The target is an ABM domain-containing protein from Bacteroidota. Its binding site is a largely helical surface bordered by loops and strands, and the binder is an antibody Fv.

Target sequence: MVIEYIRYQVELSGREAFLAAYTQAAAQLDASPYCLTYQLSECLEEAGQFILRIEWTSAGEHLDGFRKSDLFPAFFAHVKGFFTSIQEMRHYQFIPLHGKKEPAA

Starting design: VH: EVQLVQSGAEVKKPGASVKVSCKASGYTSTNYFFYWVRQAPGQGLEWIGEIFTYFGVTNFNEKFKSRATLTVDTSTSTAYLELSSLRSEDTAVYYCARDPDGDYWGQGTLVTVSS VL: DIQMTQSPSSLSASVGDRVTITCKASQNIGDVVAWFQQKPGKAPKGLIRSADYLESGVPSRFSGSGSGTDFTLTISSLQPEDFATYYCQQYIGAPRTFGQGTKVEIK

All structures and binding outcomes here are computational estimates, and none has been measured. Binder residues carry HC (heavy chain) or LC (light chain), numbered sequentially along each chain; unprefixed residues belong to the target. The starting design is the first lead.

## Round 1

Problem: HC N31 hydrogen-bonds to the K68 backbone, and LC I92 rests against H91. Could HC N31S/LC I92L give the binder a tighter hold?

Solution: No, the predicted hold stays similar, and the lead stands. HC S31 and HC F52 now touch P73, while LC L92 still meets H91. New packing may offset the lost hydrogen bond.

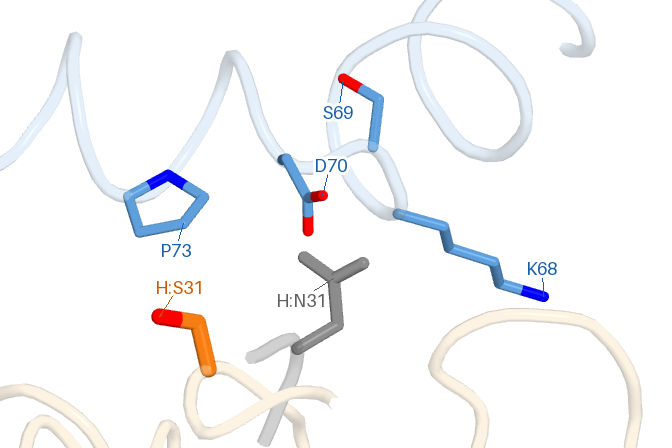
HC N31S near K68 and P73, with the old side chain gray, the new one orange and target residues blue. Dashes in these pictures mark polar contacts in a single prediction; some don't hold up in repeat predictions, and the text doesn't count them.

## Round 2

Problem: HC N31 bonds to the K68 backbone, and LC V32 sits against A59 and L63. Does HC N31S/LC V32A improve complementarity?

Solution: No, predicted binding is essentially unchanged, so neither mutation is kept. HC S31 meets P73, and LC A32 only grazes A59, G60 and L63. Gains elsewhere, including HC F33 against R67, may compensate for the smaller side chain.

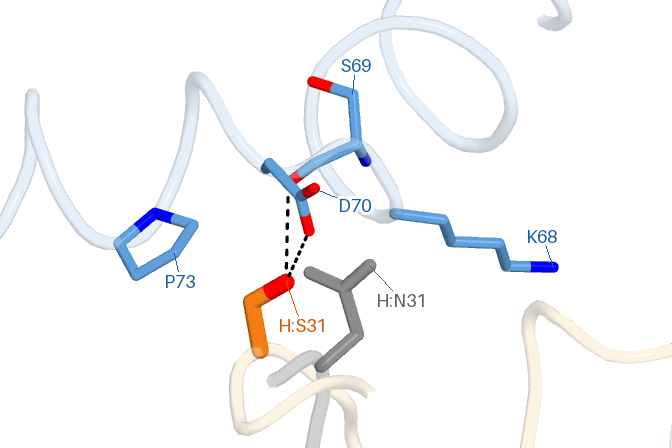
HC N31S beside K68, S69, D70 and P73.

## Round 3

Problem: HC F33 grazes R67, while LC Y91 lies against D64 and hydrogen-bonds to it. Suppose HC F33I/LC Y91D is introduced. What happens to binding?

Solution: It is predicted to weaken greatly, with no reliable pose, and the pair is dropped. Aspartate beside D64 plausibly replaces a hydrogen bond with repulsion, though losing the HC ring may also matter.

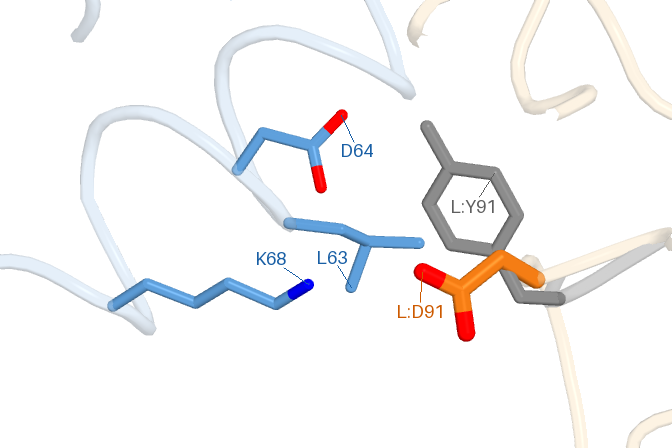
LC Y91D overlaid on the earlier pose, near L63, D64 and K68.

## Round 4

Problem: HC N31 bonds to the backbone of K68, which HC P100 also touches. Could HC N31S/HC P100I tighten the hold?

Solution: No, the computed hold stays similar, and the lead is unchanged. HC S31 skims P73, HC I100 keeps the K68 contact, and the HC D99 backbone gains a hydrogen bond to K68. The exchanges appear to balance.

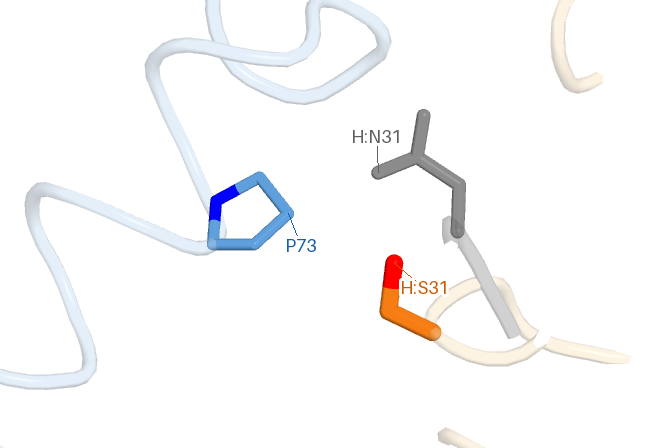
HC N31S near P73, with the old binder overlaid on the new pose.

## Round 5

Problem: HC F55 lies against F76, A77 and K80, and framework residue LC R49 grazes D64. Does HC F55L/LC R49N improve the fit?

Solution: No, predicted binding worsens sharply, and the pair is discarded. No dependable pose emerges. Leucine may cover the F76 patch less well than an aromatic ring, but removing a positive charge near D64 could also contribute.

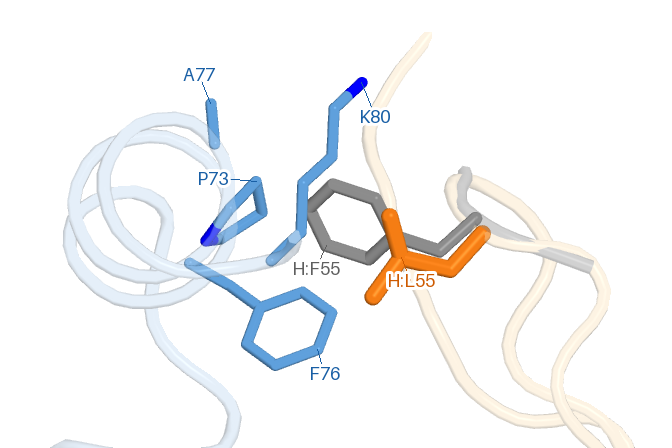
HC F55L overlaid on the earlier pose, near F76, A77 and K80.

## Round 6

Problem: Neither HC S29 in CDR-H1 nor HC F52 in CDR-H2 touches the target steadily. Suppose HC S29N/HC F52L is introduced. How does binding respond?

Solution: It is predicted to improve, and this becomes the current lead. HC N29 hydrogen-bonds to D70, and HC L52 settles against F72. The amide's longer reach and leucine's flexible hydrophobic shape may both help, but their effects cannot be separated.

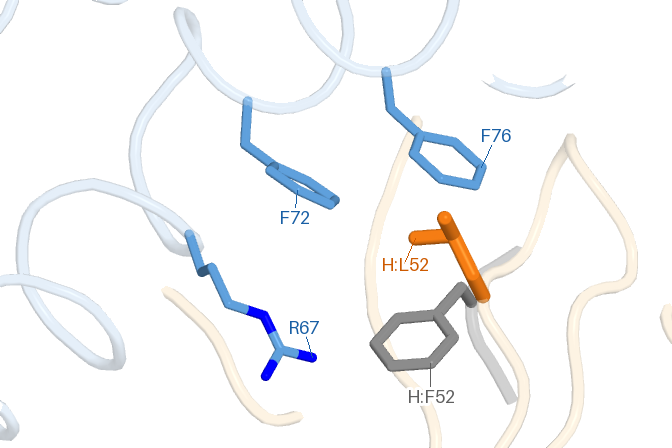
HC F52L near R67, F72 and F76.

## Round 7

Problem: HC N31 now touches P73, and LC R49 lies against D64, close to the similarly charged K68. Could HC N31D/LC R49L give a tighter hold?

Solution: No, the modelled hold is far looser, with no trustworthy pose, so the current lead stays. Both mutations make the binder more negative, which may suit the neighborhood of D64 and D70 poorly.

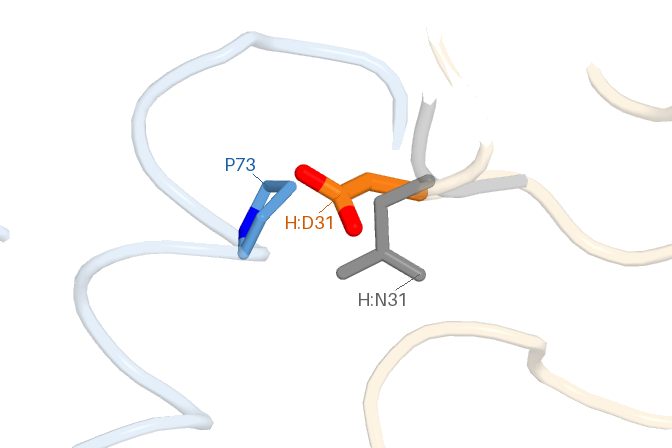
HC N31D overlaid on the earlier pose, near P73.

## Round 8

Problem: HC P100 in CDR-H3 rests on K68, while LC G30 in CDR-L1 has no steady partner. Does HC P100S/LC G30D improve complementarity?

Solution: Yes, predicted binding improves, and both mutations carry forward. LC D30 contacts V2 and A59 and hydrogen-bonds to the A59 backbone. HC S100 only brushes K68, and HC D99 sits near the like-charged D64. The new LC contacts are a plausible cause, though neither mutation is tested alone.

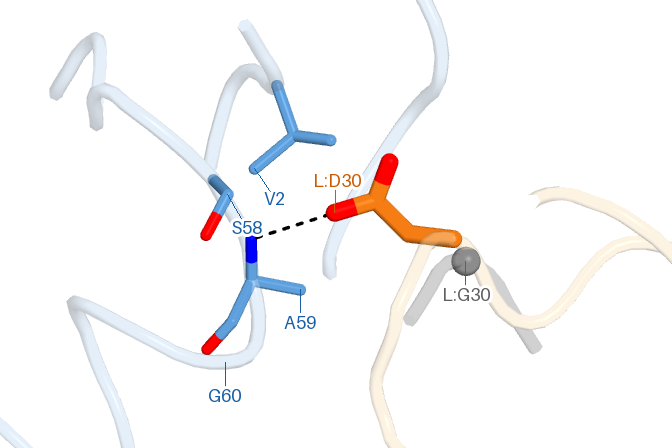
LC G30D near V2, S58, A59 and G60.

## Round 9

Problem: HC N31 touches F72 and P73, and LC I92 meets H91. Suppose HC N31I/LC I92S is introduced. What happens to binding?

Solution: It is expected to weaken greatly, and the pair is dropped. HC I31 retains only P73, while LC S92 has no steady contact. Serine is probably too small and polar to cover H91, although the loss of F72 may share the blame.

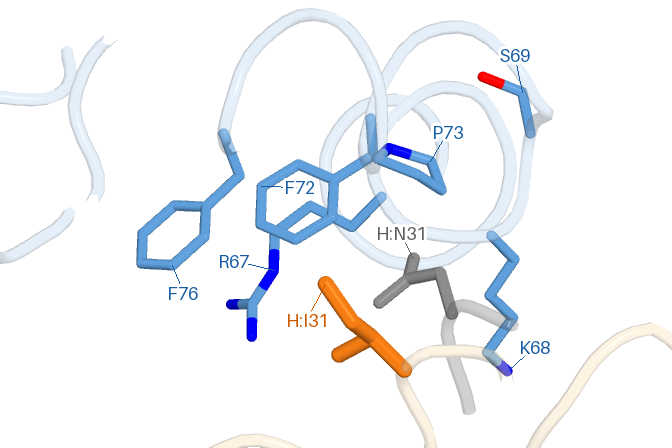
HC N31I near K68, F72, P73 and F76.

## Round 10

Problem: HC N31 contacts F72 and P73, and HC S100 brushes K68. Could HC N31S/HC S100P tighten the hold?

Solution: No, the predicted hold is looser, and the current lead remains. HC P100 regains packing with K68, and HC D99 no longer crowds D64, but HC S31 touches only P73. Losing F72 may matter; otherwise the contacts do not explain the decline.

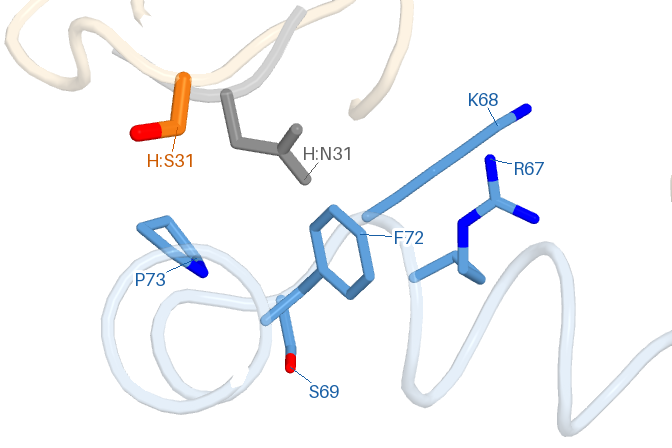
HC N31S near K68, F72 and P73.

## Round 11

Problem: LC D31 hydrogen-bonds to S58 and the G60 backbone, and LC R49 lies against D64 near K68. Does LC D31L/LC R49K improve the fit?

Solution: No, computed binding worsens sharply despite added HC packing, and neither mutation is kept. LC L31 has no steady contact, LC K49 loses D64, and neighboring LC contacts with V2 and G60 disappear. Leucine's side chain cannot accept hydrogen bonds, which probably loosens this edge of the interface.

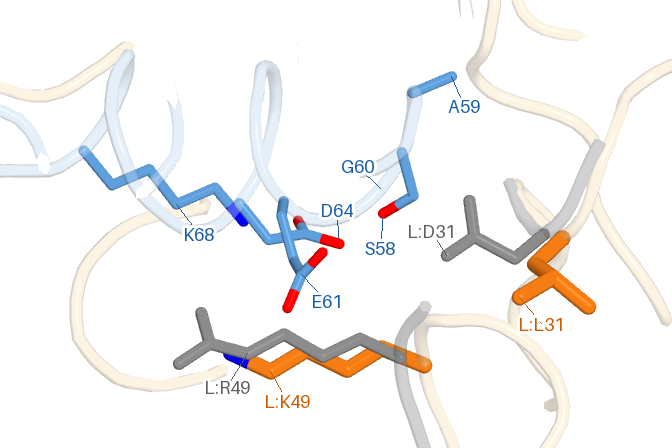
LC D31L/LC R49K near S58, G60, D64 and K68.

## Round 12

Problem: HC F55 contacts F76 and K80, and LC I92 contacts H91. Suppose HC F55V/LC I92S is introduced. How does binding respond?

Solution: It is predicted to weaken greatly, leaving no reliable pose, and the variant is set aside. Shrinking both side chains probably removes hydrophobic packing from both chains at once, consistent with rounds 5 and 9.

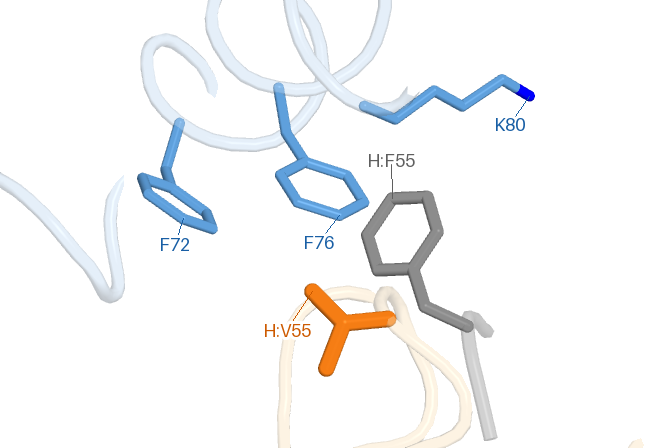
HC F55V near F72, F76 and K80.

## Round 13

Problem: HC S100 grazes K68, and LC R49 rests against D64 near K68. Could HC S100I/LC R49K give a tighter hold?

Solution: Yes, the predicted hold is tighter, making this the current lead. HC I100 reaches L63 and R67, while LC K49 keeps arginine's contacts. HC D99 gains a salt bridge to R67 and HC N31 meets F76, although HC V57 loses F83 and HC D101 nears the like-charged D64. Engaging R67 plausibly helps. Context seems important, since the same isoleucine meets K68 instead in round 4, without net benefit.

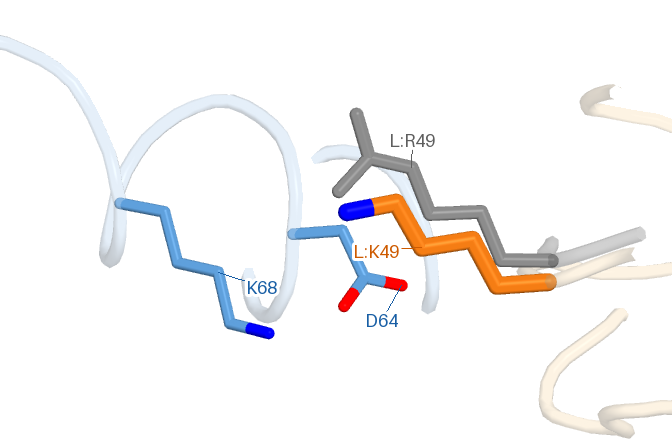
LC R49K near D64 and K68.

## Round 14

Problem: HC N31 touches F76, and LC Y91 both contacts and hydrogen-bonds to D64. Does HC N31S/LC Y91F improve complementarity?

Solution: No, modelled binding worsens sharply, and the current lead stays. LC F91 merely grazes L63, HC S31 meets P73, and HC D99 and HC I100 lose R67. The missing tyrosine hydroxyl is the likelier cause, since HC N31S appears in milder outcomes earlier, but it is not isolated.

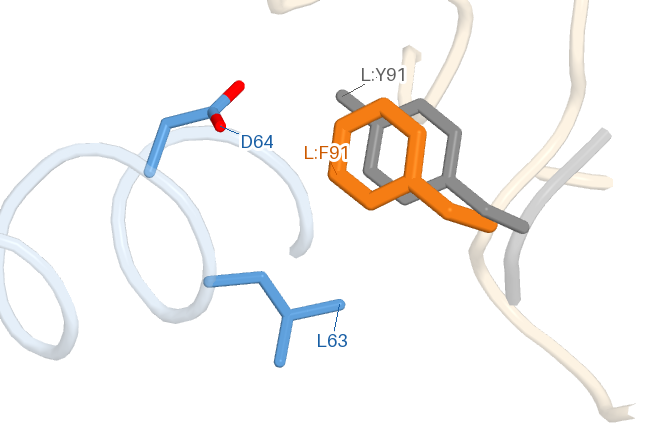
LC Y91F near L63 and D64.

## Round 15

Problem: LC S50 touches G60 and hydrogen-bonds to D64, and LC I92 meets H91. Suppose LC S50P/LC I92L is introduced. What happens to binding?

Solution: It is expected to weaken, so the pair is dropped. LC P50 touches G60 and D64 without the hydrogen bond, LC L92 only skims H91, and CDR-H3 loses its R67 contacts. Proline's lack of a hydrogen-bond donor probably contributes.

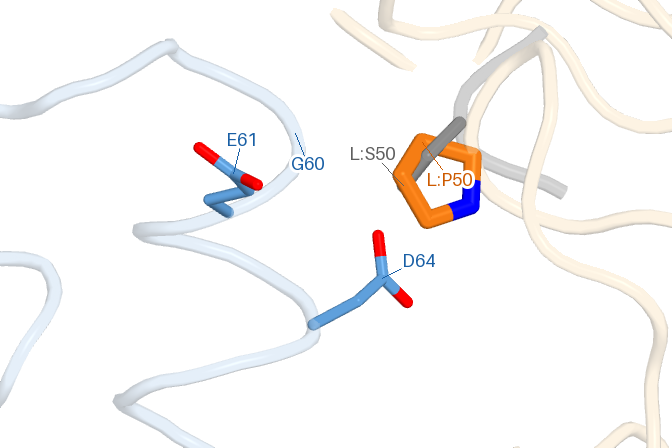
LC S50P near G60, E61 and D64.

## Round 16

Problem: LC V32 sits against A59 and L63, while LC S50 engages G60 and D64. Could LC V32A/LC S50P tighten the hold?

Solution: No, the computed hold is looser, and the current lead stands. LC A32 grazes A59 and G60, and LC P50 keeps only G60. The pose shifts, rearranging HC contacts around F76 and F83, which suggests these LC residues help position the whole binder.

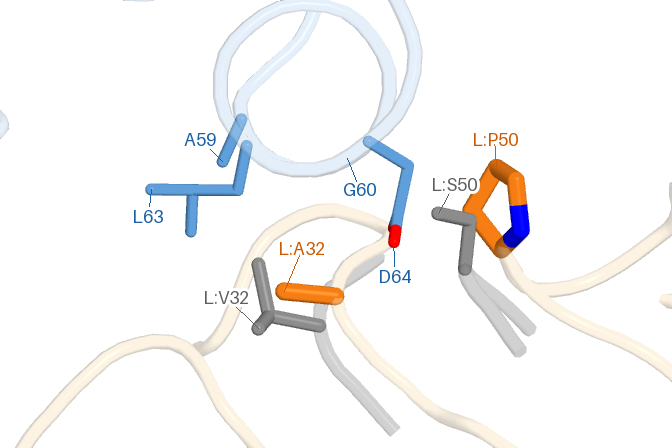
LC V32A/LC S50P near A59, G60, L63 and D64.

## Round 17

Problem: HC Y32 brushes K68, and LC I92 rests against H91. Does HC Y32D/LC I92H improve the fit?

Solution: No, predicted binding worsens sharply, with no dependable pose, and neither mutation is kept. Polar histidine may replace isoleucine poorly, or losing tyrosine may unsettle CDR-H1. No contacts are available to decide.

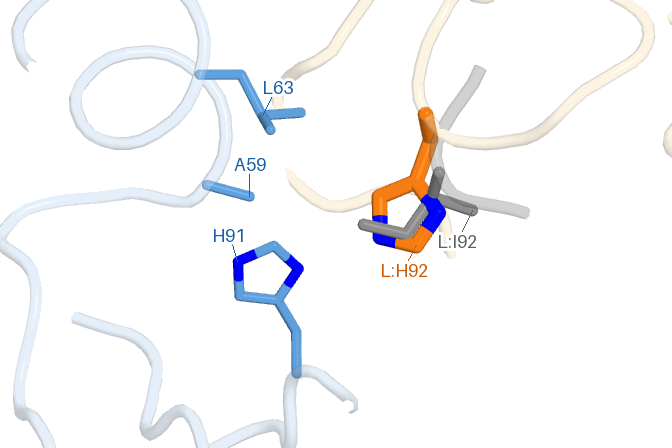
LC I92H near A59, L63 and H91.

## Round 18

Problem: LC V32 contacts A59 and L63, and LC I92 contacts H91. Suppose LC V32A/LC I92L is introduced. How does binding respond?

Solution: It is predicted to weaken, and the current lead remains. LC L92 keeps H91 and LC K49 gains a salt bridge to D64, but LC A32 loses L63, and HC L52 and HC F55 leave F83. Both mutations appear in neutral pairs in rounds 1 and 2, so this lead may depend more on precise LC packing.

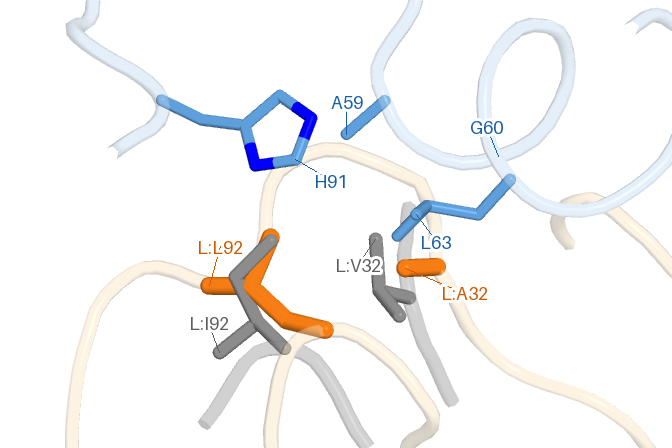
LC V32A/LC I92L near A59, G60, L63 and H91.

## The final design

The best design comes from round 13 and carries HC S29N/HC F52L/HC P100I/LC G30D/LC R49K. Its predicted binding is far better than the starting design's, with moderate confidence in the modelled interface.

Final sequence: VH: EVQLVQSGAEVKKPGASVKVSCKASGYTNTNYFFYWVRQAPGQGLEWIGEILTYFGVTNFNEKFKSRATLTVDTSTSTAYLELSSLRSEDTAVYYCARDIDGDYWGQGTLVTVSS VL: DIQMTQSPSSLSASVGDRVTITCKASQNIDDVVAWFQQKPGKAPKGLIKSADYLESGVPSRFSGSGSGTDFTLTISSLQPEDFATYYCQQYIGAPRTFGQGTKVEIK

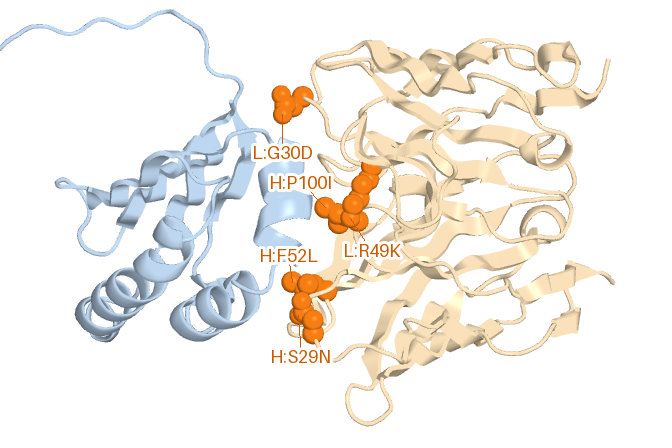
The final complex, with the target pale blue, the binder pale orange and side chains that differ from the start as orange spheres.

## What the target wants

Because the mutations come in pairs, preferences at single positions are inferences. On the LC, the predictions favor hydroxyl donors for D64 at LC S50 and LC Y91, and hydrogen-bonding aspartates at LC D30 and LC D31 for the stretch from S58 to G60. Branched hydrophobic residues complete this side, with LC V32 against A59 and L63 and LC I92 against H91. Every lead keeps a positive residue at LC 49.

On the HC, they favor aromatic HC F55 and aliphatic HC L52 over the F76 and F83 patch, with HC N31 alongside. HC I100 covers L63 and R67, while acidic HC D99, HC D101 and HC D103 pair with K68, and HC D99 also with R67.

The predictions argue against removing hydrogen-bond partners for D64, S58 or G60, shrinking HC F55, or making LC 92 polar. Added aspartates need a suitable partner, as variants placing them at HC 31, HC 32 or LC 91 all fare poorly. Even mutations tolerated early, such as LC V32A, need rechecking once the surrounding interface changes.